Side-chain replacements in a nanobody against a Woeseia protein

An arginine on a loop stood out at this site, its side chain paired with a nanobody glutamate and its backbone hydrogen-bonded to the nanobody as well. It belonged to the target, a water stress and hypersensitive response domain-containing protein from Woeseia, of which the sequence here may be a single domain. All structures and changes in binding were computed, and none was measured at the bench.

Target sequence: MSLLFSACASQGPAIESPVVEISSIELLELNLRRQTFRLHFDVANPNPFPLPVKSVQYTVFLESRQFASGETGSRFTVPARGESTFDISVDLDLMSTAASFASLLRSGTSRPIPYQVNGSVAVGIPFTPPLRFTQDGTILVR

Starting nanobody (VHH, 113 residues): DVQLQASGGGSVQAGGSLRLSCVASQNITNSNSLGWYRQVPGSQRERVALIASDKLIYAGSVEGRFTISRDNAKNSIYLQMNNLKPEDSAVYYCRAKLYGKYWGQGTQVTVSS

Predicted starting complex, target first:
Amino acid sequence: MSLLFSACASQGPAIESPVVEISSIELLELNLRRQTFRLHFDVANPNPFPLPVKSVQYTVFLESRQFASGETGSRFTVPARGESTFDISVDLDLMSTAASFASLLRSGTSRPIPYQVNGSVAVGIPFTPPLRFTQDGTILVR
Amino acid sequence: DVQLQASGGGSVQAGGSLRLSCVASQNITNSNSLGWYRQVPGSQRERVALIASDKLIYAGSVEGRFTISRDNAKNSIYLQMNNLKPEDSAVYYCRAKLYGKYWGQGTQVTVSS
Repeated sequence: MSLLFSACASQGPAIESPVVEISSIELLELNLRRQTFRLHFDVANPNPFPLPVKSVQYTVFLESRQFASGETGSRFTVPARGESTFDISVDLDLMSTAASFASLLRSGTSRPIPYQVNGSVAVGIPFTPPLRFTQDGTILVR
Repeated sequence: DVQLQASGGGSVQAGGSLRLSCVASQNITNSNSLGWYRQVPGSQRERVALIASDKLIYAGSVEGRFTISRDNAKNSIYLQMNNLKPEDSAVYYCRAKLYGKYWGQGTQVTVSS
């Protein structure tokens, strides 16, 4: 009997996923073999209660190519109906296919770069599975 | 450079309605963060309504009364304000996040009891 299951499947989740987007990319270090970038993320919480974030698992694409993936261990709270931020660092090896990202990021100081980010947010709320997110956008390199 | 022009403010009696408009000088289609904020003299600017990607987020004091929307074809952001209360009186500012965060000049809303 699929009608009961269909009705349950049409309801939204009790906790809405946060909106995670990249607000900026910052060049930290440049040398002959390695470049270090910092990605700044904004997190918006649509829920009427705070989200105590335990970790964020992320994958970042620049122009449809995977640029970075990982997980933060830092804890922070996103206020009810509010915003917070977190940062990650990305090291590029200029002796590999990562060299093309260095060129792309340099062009991003003058034109916006399209990005995609997806992943999940682990929250300190009992019996709550990680909250998945997906976001597209554009950024300039600073 | 991105400029935002807010308009539509005015004076209205409690219970009335106003619709604020904000026109951007550049395409807003790819913006994931468009919002309306308000400020009374001597206070910090507070967020009233936000489009965060596909989510609409409202301050608790305006939920159910205010509606934020966007029209990408007109590069415009709107705030429909219904059942206005004297405590809604403020200068209202639009904000857009494109490849930076940009603020409009304010538009005054005055609600008399």

Residues were numbered sequentially along each chain, without an antibody numbering scheme. The arginine was target R81, which met binder R47, I57, Y58 and E63. The binder's CDR2 loop lay over target V19 and P46, while its CDR3 loop reached the acidic pair E21 and D42 and a nonpolar patch of P112, I139 and L140. Each step was made on the running best, initially the starting nanobody.

Step 1. Y58G removed the side chain of a CDR2 tyrosine whose backbone hydrogen-bonded to target R81. With glycine swapped in, the binder ended up weaker in the prediction. The variant could not be placed reliably on the target. Glycine can make the same backbone bond, so its extra flexibility or the loss of the ring may have unsettled this stretch of the binder.

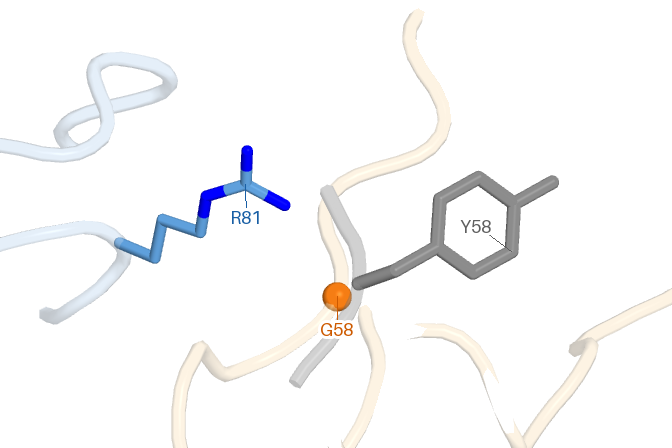
Y58G beside target R81, with the old side chain gray, the new one orange and target residues blue, as in all the close-ups. The close-ups each come from a single predicted structure, whose polar contacts are dashed; some don't hold up in repeat predictions, and the text doesn't count them.

Step 2. A52I enlarged a CDR2 alanine that rested against target V19. Predicted affinity showed no real departure from the running best, and the replacement was not kept. The isoleucine touched both V19 and A44 of the target. Elsewhere, binder K55 gained a hydrogen bond to the backbone of target S17, while binder K97 stopped packing against target E21. There seemed to be room for a larger nonpolar group, but no net reward.

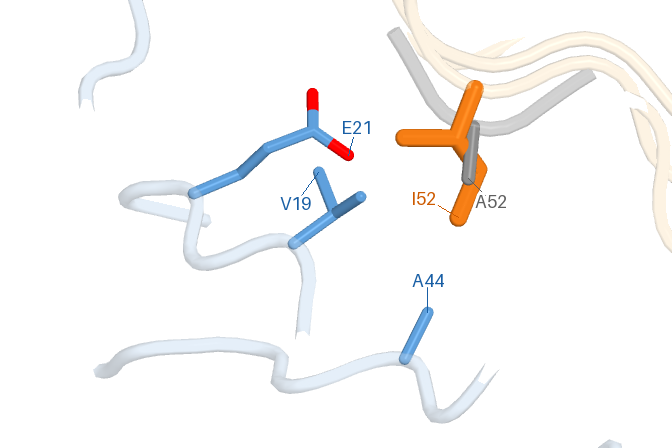
A52I with target V19, E21 and A44.

Step 3. N32R put a long, positive side chain in place of a CDR1 asparagine that had no consistent contact with the target. It appeared detrimental to predicted binding. No dependable model of the complex emerged. With no contact to lose, the cause was unclear, though arginine may have been too large for the space facing the target.

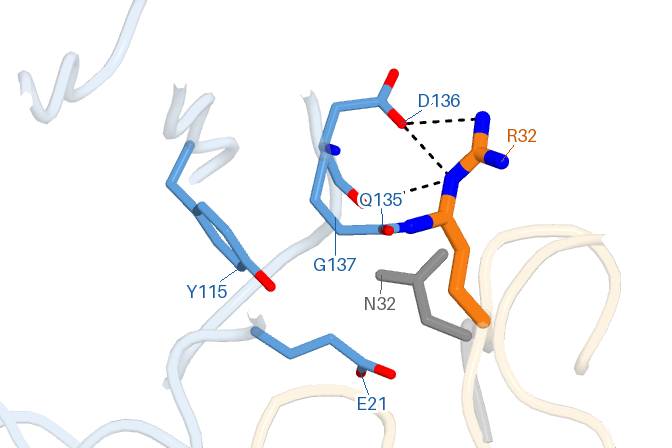
N32R with target E21, Y115, Q135, D136 and G137.

Step 4. Y58K returned to the CDR2 tyrosine whose backbone bonded to target R81. The binder with lysine was expected to bind less avidly than the running best. Its position on the target was uncertain. Repulsion from R81 was conceivable, but uncharged glycine had also fared worse, which made loss of the tyrosine the simpler explanation.

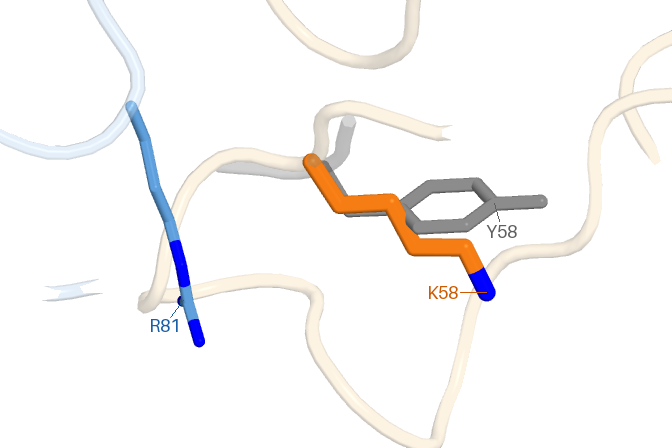
Y58K beside target R81.

Step 5. S53E/Y58R/Y99M changed three binder residues together. In CDR2, S53 had touched target V19 and hydrogen-bonded to Q135, and Y58 had bonded to R81 through its backbone; in CDR3, Y99 had lain against target P112, I139 and L140. Swapping in all three gave a binder predicted to be weaker. It found no well-defined placement. The loss of Y58 might have sufficed, given steps 1 and 4, but the effects could not be separated.

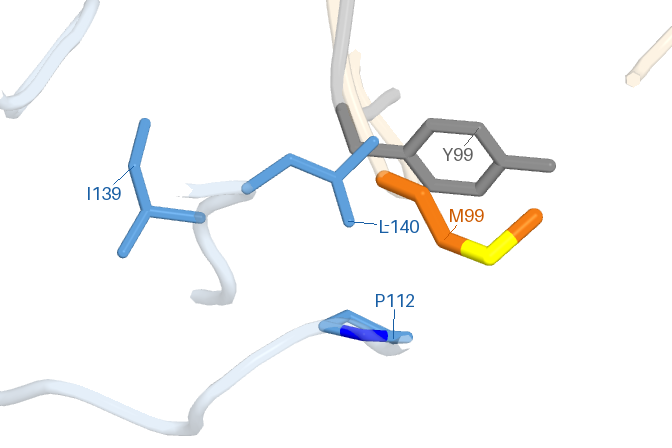
Y99M with target P112, I139 and L140.

Step 6. S53L, made alone, replaced the CDR2 serine that touched target V19 and hydrogen-bonded to Q135. Computed affinity declined from the running best. The model offered no trustworthy contacts for the leucine. It might have suited the nonpolar V19, but it had no hydroxyl to offer Q135 and needed more room, so this spot probably preferred a small polar residue.

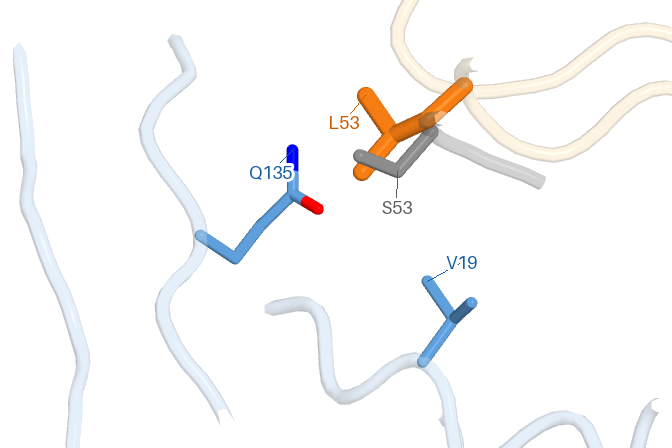
S53L with target V19 and Q135.

Step 7. Y99I exchanged the CDR3 tyrosine lying on target P112, I139 and L140 for a branched aliphatic residue. The replacement appeared harmful to modelled binding. The complex was left without a clear arrangement. Matching a nonpolar patch with a nonpolar side chain was apparently not enough; isoleucine branches close to the backbone and may have fitted this part of the loop poorly.

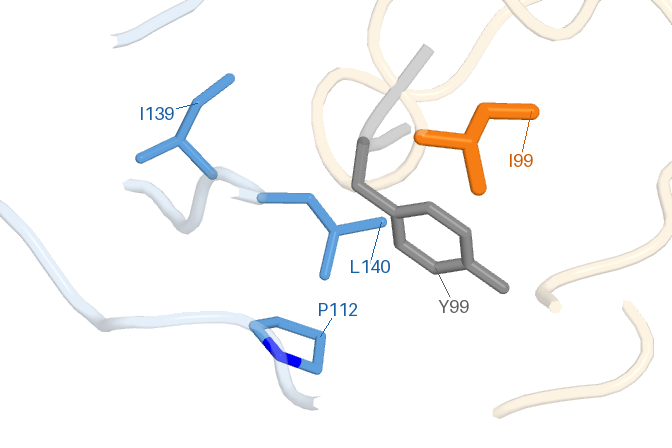
Y99I with target P112, I139 and L140.

Step 8. I57D placed an acid where a CDR2 isoleucine had nestled against target A44, P46 and R81. This binder was predicted to hold the target less avidly than the running best. No reliable docking was obtained. Although aspartate could in principle pair with R81, alanine and proline side chains offer a charge no partner, and the loss of nonpolar cover probably mattered more.

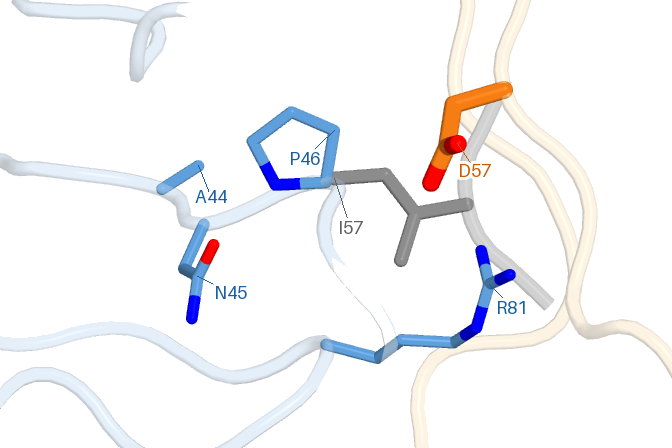
I57D with target A44, N45, P46 and R81.

Step 9. A52G took away the CDR2 methyl group that touched target V19. Once glycine was swapped in, the binder came out weaker by prediction. Its placement was in doubt. Since isoleucine had been tolerated here, the position seemed to need some side chain, either to meet V19 or to restrain the loop's backbone.

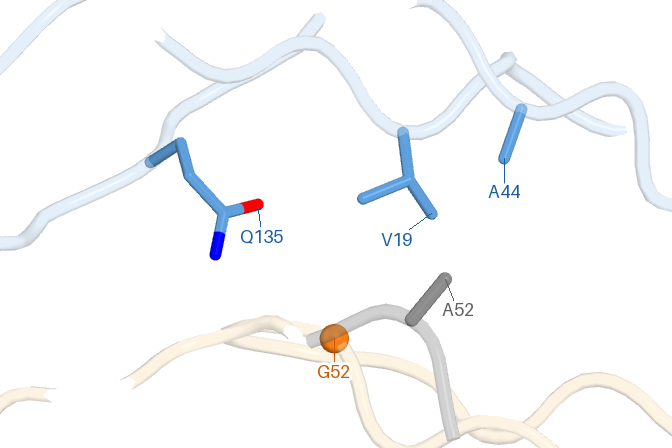
A52G with target V19, A44 and Q135.

Step 10. Y58D tried a negative charge at the CDR2 position whose backbone bonded to target R81. The affinity prediction was a decline from the running best. Again the binder could not be located with confidence. Neutral, positive and negative replacements had now all fared worse, which argued against charge as the main cause. The backbone contact did not explain this, and the ring may have supported the binder's own structure.

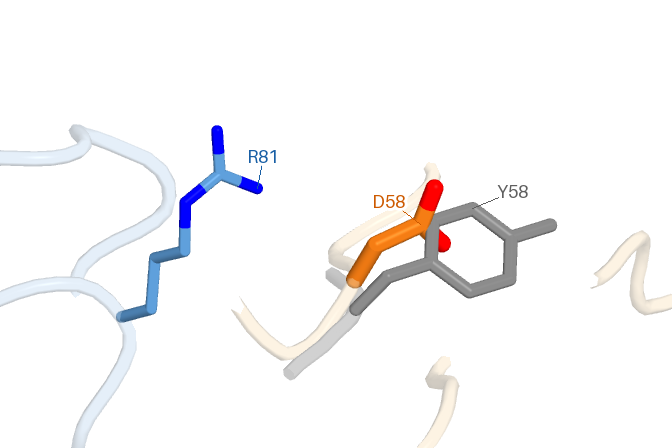
Y58D beside target R81.

Step 11. N32H/S53W/L98H introduced an aromatic ring into each CDR. Binder N32 had lacked a regular partner, S53 had engaged target V19 and Q135, and L98 had only grazed target T138. The combination appeared unfavorable for predicted binding. It yielded no credible bound structure. Tryptophan at 53 was a plausible cause in light of step 6, but neither it nor the histidines were tested alone.

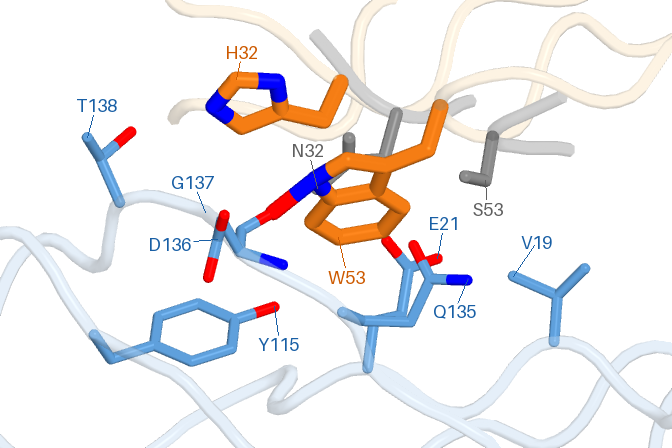
S53W and N32H with target V19, E21, Y115, Q135, D136, G137 and T138.

Step 12. Y99P put proline in place of the CDR3 tyrosine that covered target P112, I139 and L140. The variant was expected to bind less avidly than the running best. The prediction did not settle on a bound position. Proline restricts the backbone and lacks an amide hydrogen, so, like isoleucine, it may have kept the loop from taking a suitable shape.

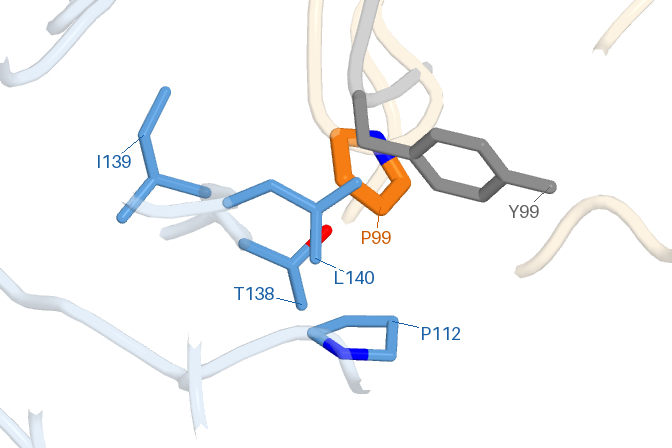
Y99P with target P112, T138, I139 and L140.

Step 13. Y99G removed the side chain altogether from the same CDR3 position over target P112, I139 and L140. With this swap the binder ended up far stronger in the prediction, and it became the running best. G99 made a backbone-to-backbone hydrogen bond with target L140. Binder N32 gained a hydrogen bond to target T138, and binder K55 gained one to the backbone of S17 while losing its salt bridge to E16 and its contact with P46. Binder A52 no longer touched target V19.

Glycine probably let the main chain approach the target in a way that tyrosine, isoleucine and proline had not allowed. The changes in CDR1 and CDR2 suggested that the whole binder had shifted a little.

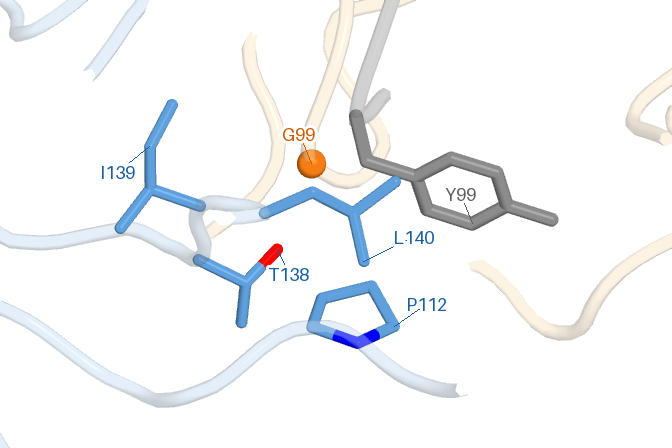
Y99G with target P112, T138, I139 and L140.

Step 14. D54G/K97H/G100E was made on the binder carrying G99. Neither D54 in CDR2 nor G100 in CDR3 had a lasting target contact, whereas K97 in CDR3 formed salt bridges with target E21 and D42. Predicted affinity improved over the running best, and all three replacements were carried forward.

H97 gave up the salt bridges, instead hydrogen-bonding to the backbone of target I22 and S23 and leaning on S23. E100 lay against target L140 and formed a salt bridge with R142. G54 still had no steady partner, and a hydrogen bond from binder Y37 to target E83 was lost. The new CDR3 contacts were a likely source of the gain, though no single replacement could be credited.

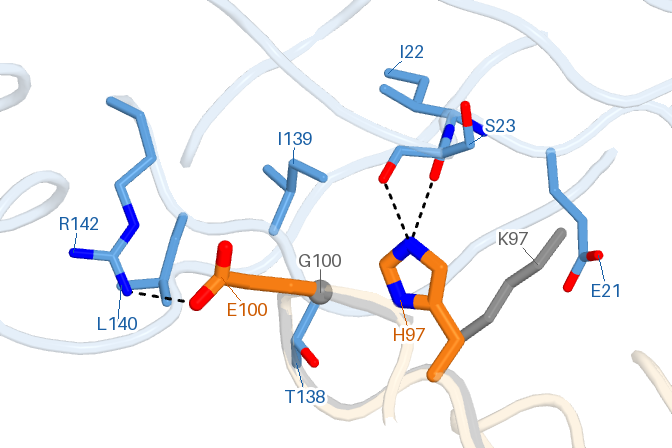
K97H and G100E with target E21, I22, S23, T138, I139, L140 and R142.

Step 15. S31H replaced a CDR1 serine that, in the running best, hydrogen-bonded to target D136 and touched G137. It appeared inconsequential for predicted binding, so serine stayed. The histidine also hydrogen-bonded to D136 and rested against that residue in place of G137. Both side chains can donate a hydrogen bond, which probably made this an even trade.

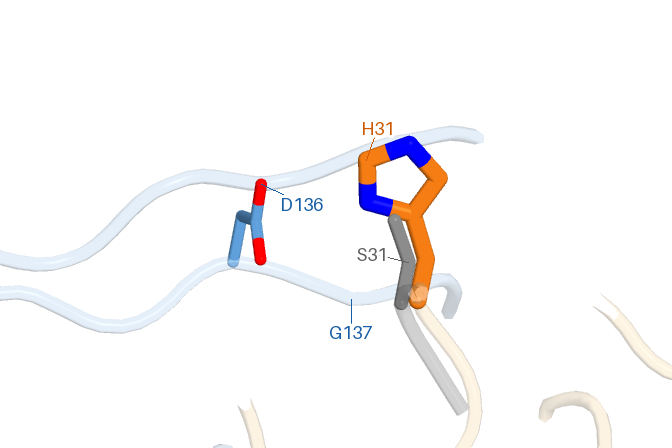
S31H with target D136 and G137.

Step 16. K101Y replaced the CDR3 lysine that formed a salt bridge with target D42. The binder with tyrosine was predicted to bind more avidly than the running best and took its place. Y101 hydrogen-bonded to both E21 and D42 of the target and lay against S23 and D42. A fairly rigid ring tipped with a hydroxyl may have served this acidic strand surface better than a flexible charged chain.

Elsewhere, binder N32 came to rest on target G137 and exchanged its earlier hydrogen bond to T138 for one to that residue's backbone. Binder Y37 regained its bond to target E83, while binder S31 and K55 lost their contacts with G137 and V19, respectively.

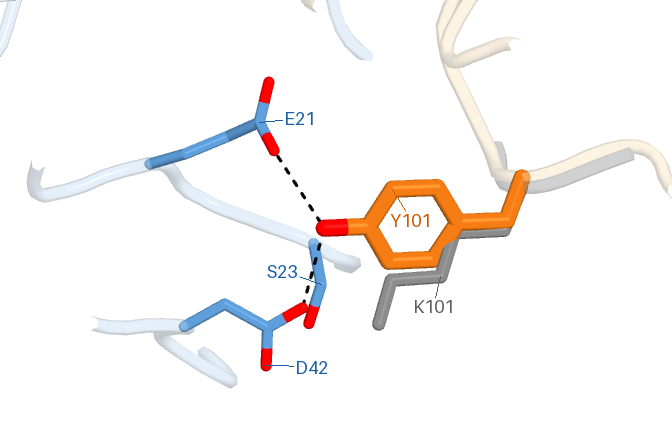
K101Y with target E21, S23 and D42.

Step 17. N32K altered the CDR1 asparagine that now touched target G137 and bonded to the backbone of T138. Swapping in lysine left a binder predicted to be much weaker, and it was not kept. No convincing complex was modelled. As with arginine in step 3, a long, positive side chain probably fitted badly so near the target's strand, and this time there were also contacts to lose.

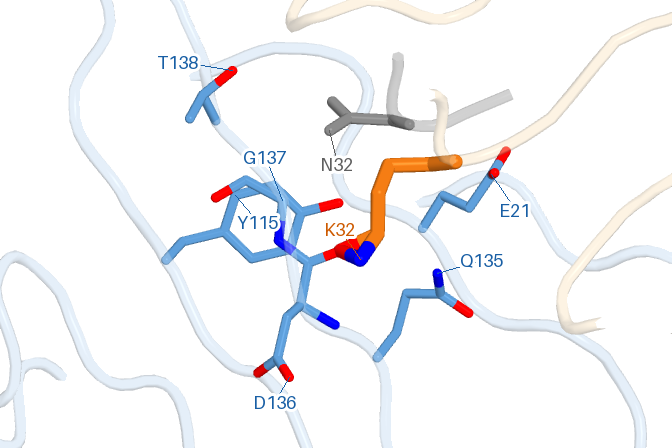
N32K with target E21, Y115, Q135, D136, G137 and T138.

Step 18. R95Y replaced an arginine at the base of CDR3 that only brushed target E21 and D42. Computed affinity fell far below the running best, which was retained. The variant's position on the target was unresolved. Such light contacts did not account for so large a loss. R95 may have balanced the acidic pair once K97 and K101 were gone, or supported the loop in a way tyrosine could not.

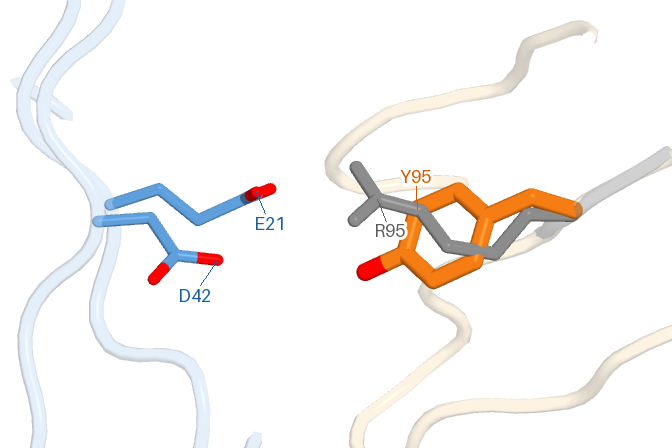
R95Y laid onto the earlier design's pose, with target E21 and D42.

The best design overall was the one from step 16, carrying D54G/K97H/Y99G/G100E/K101Y. Its interface was modelled with confidence, and it was predicted to bind far better than the starting nanobody.

Final sequence: DVQLQASGGGSVQAGGSLRLSCVASQNITNSNSLGWYRQVPGSQRERVALIASGKLIYAGSVEGRFTISRDNAKNSIYLQMNNLKPEDSAVYYCRAHLGEYYWGQGTQVTVSS

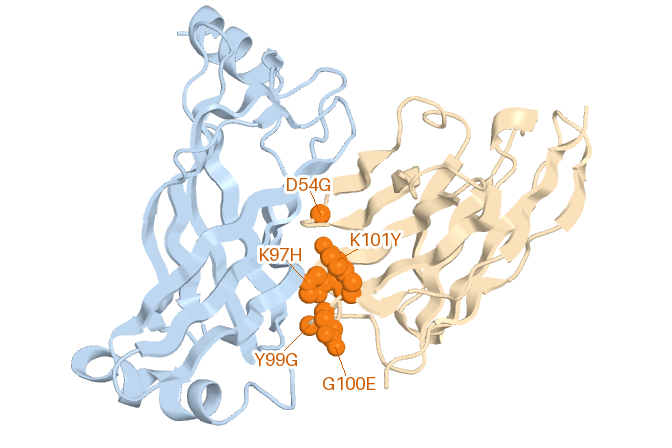
The whole final complex, with the target pale blue, the binder pale orange and the side chains that differ from the start shown as orange spheres.

For this target, the predictions favored a binder that reached exposed backbone with compact residues. The clearest case was glycine at binder position 99, bonded to the main chain of target L140, along with asparagine at 32 against G137 and T138. At target E21 and D42, they favored tyrosine at binder 101, with S33 also bonding to E21 and arginine retained at 95. Histidine at 97, bonded to the backbone of target I22, and glutamate at 100, paired with target R142, were supported only as part of a group that included G54.

On the other side of the interface, the favored design kept a small polar S53 at target V19 and Q135, a nonpolar I57 on P46, and K55 at the backbone of S17. Framework residues Y37, R47 and E63 supplied polar and charged partners for the target's R81 to E83 stretch, though they were never varied. Binder position 52 tolerated isoleucine and position 31 histidine, without predicted gain. The predictions disfavored long basic residues at binder 32, glycine at 52, leucine at 53, aspartate at 57, every tested replacement of Y58, tyrosine at 95, and isoleucine or proline at 99.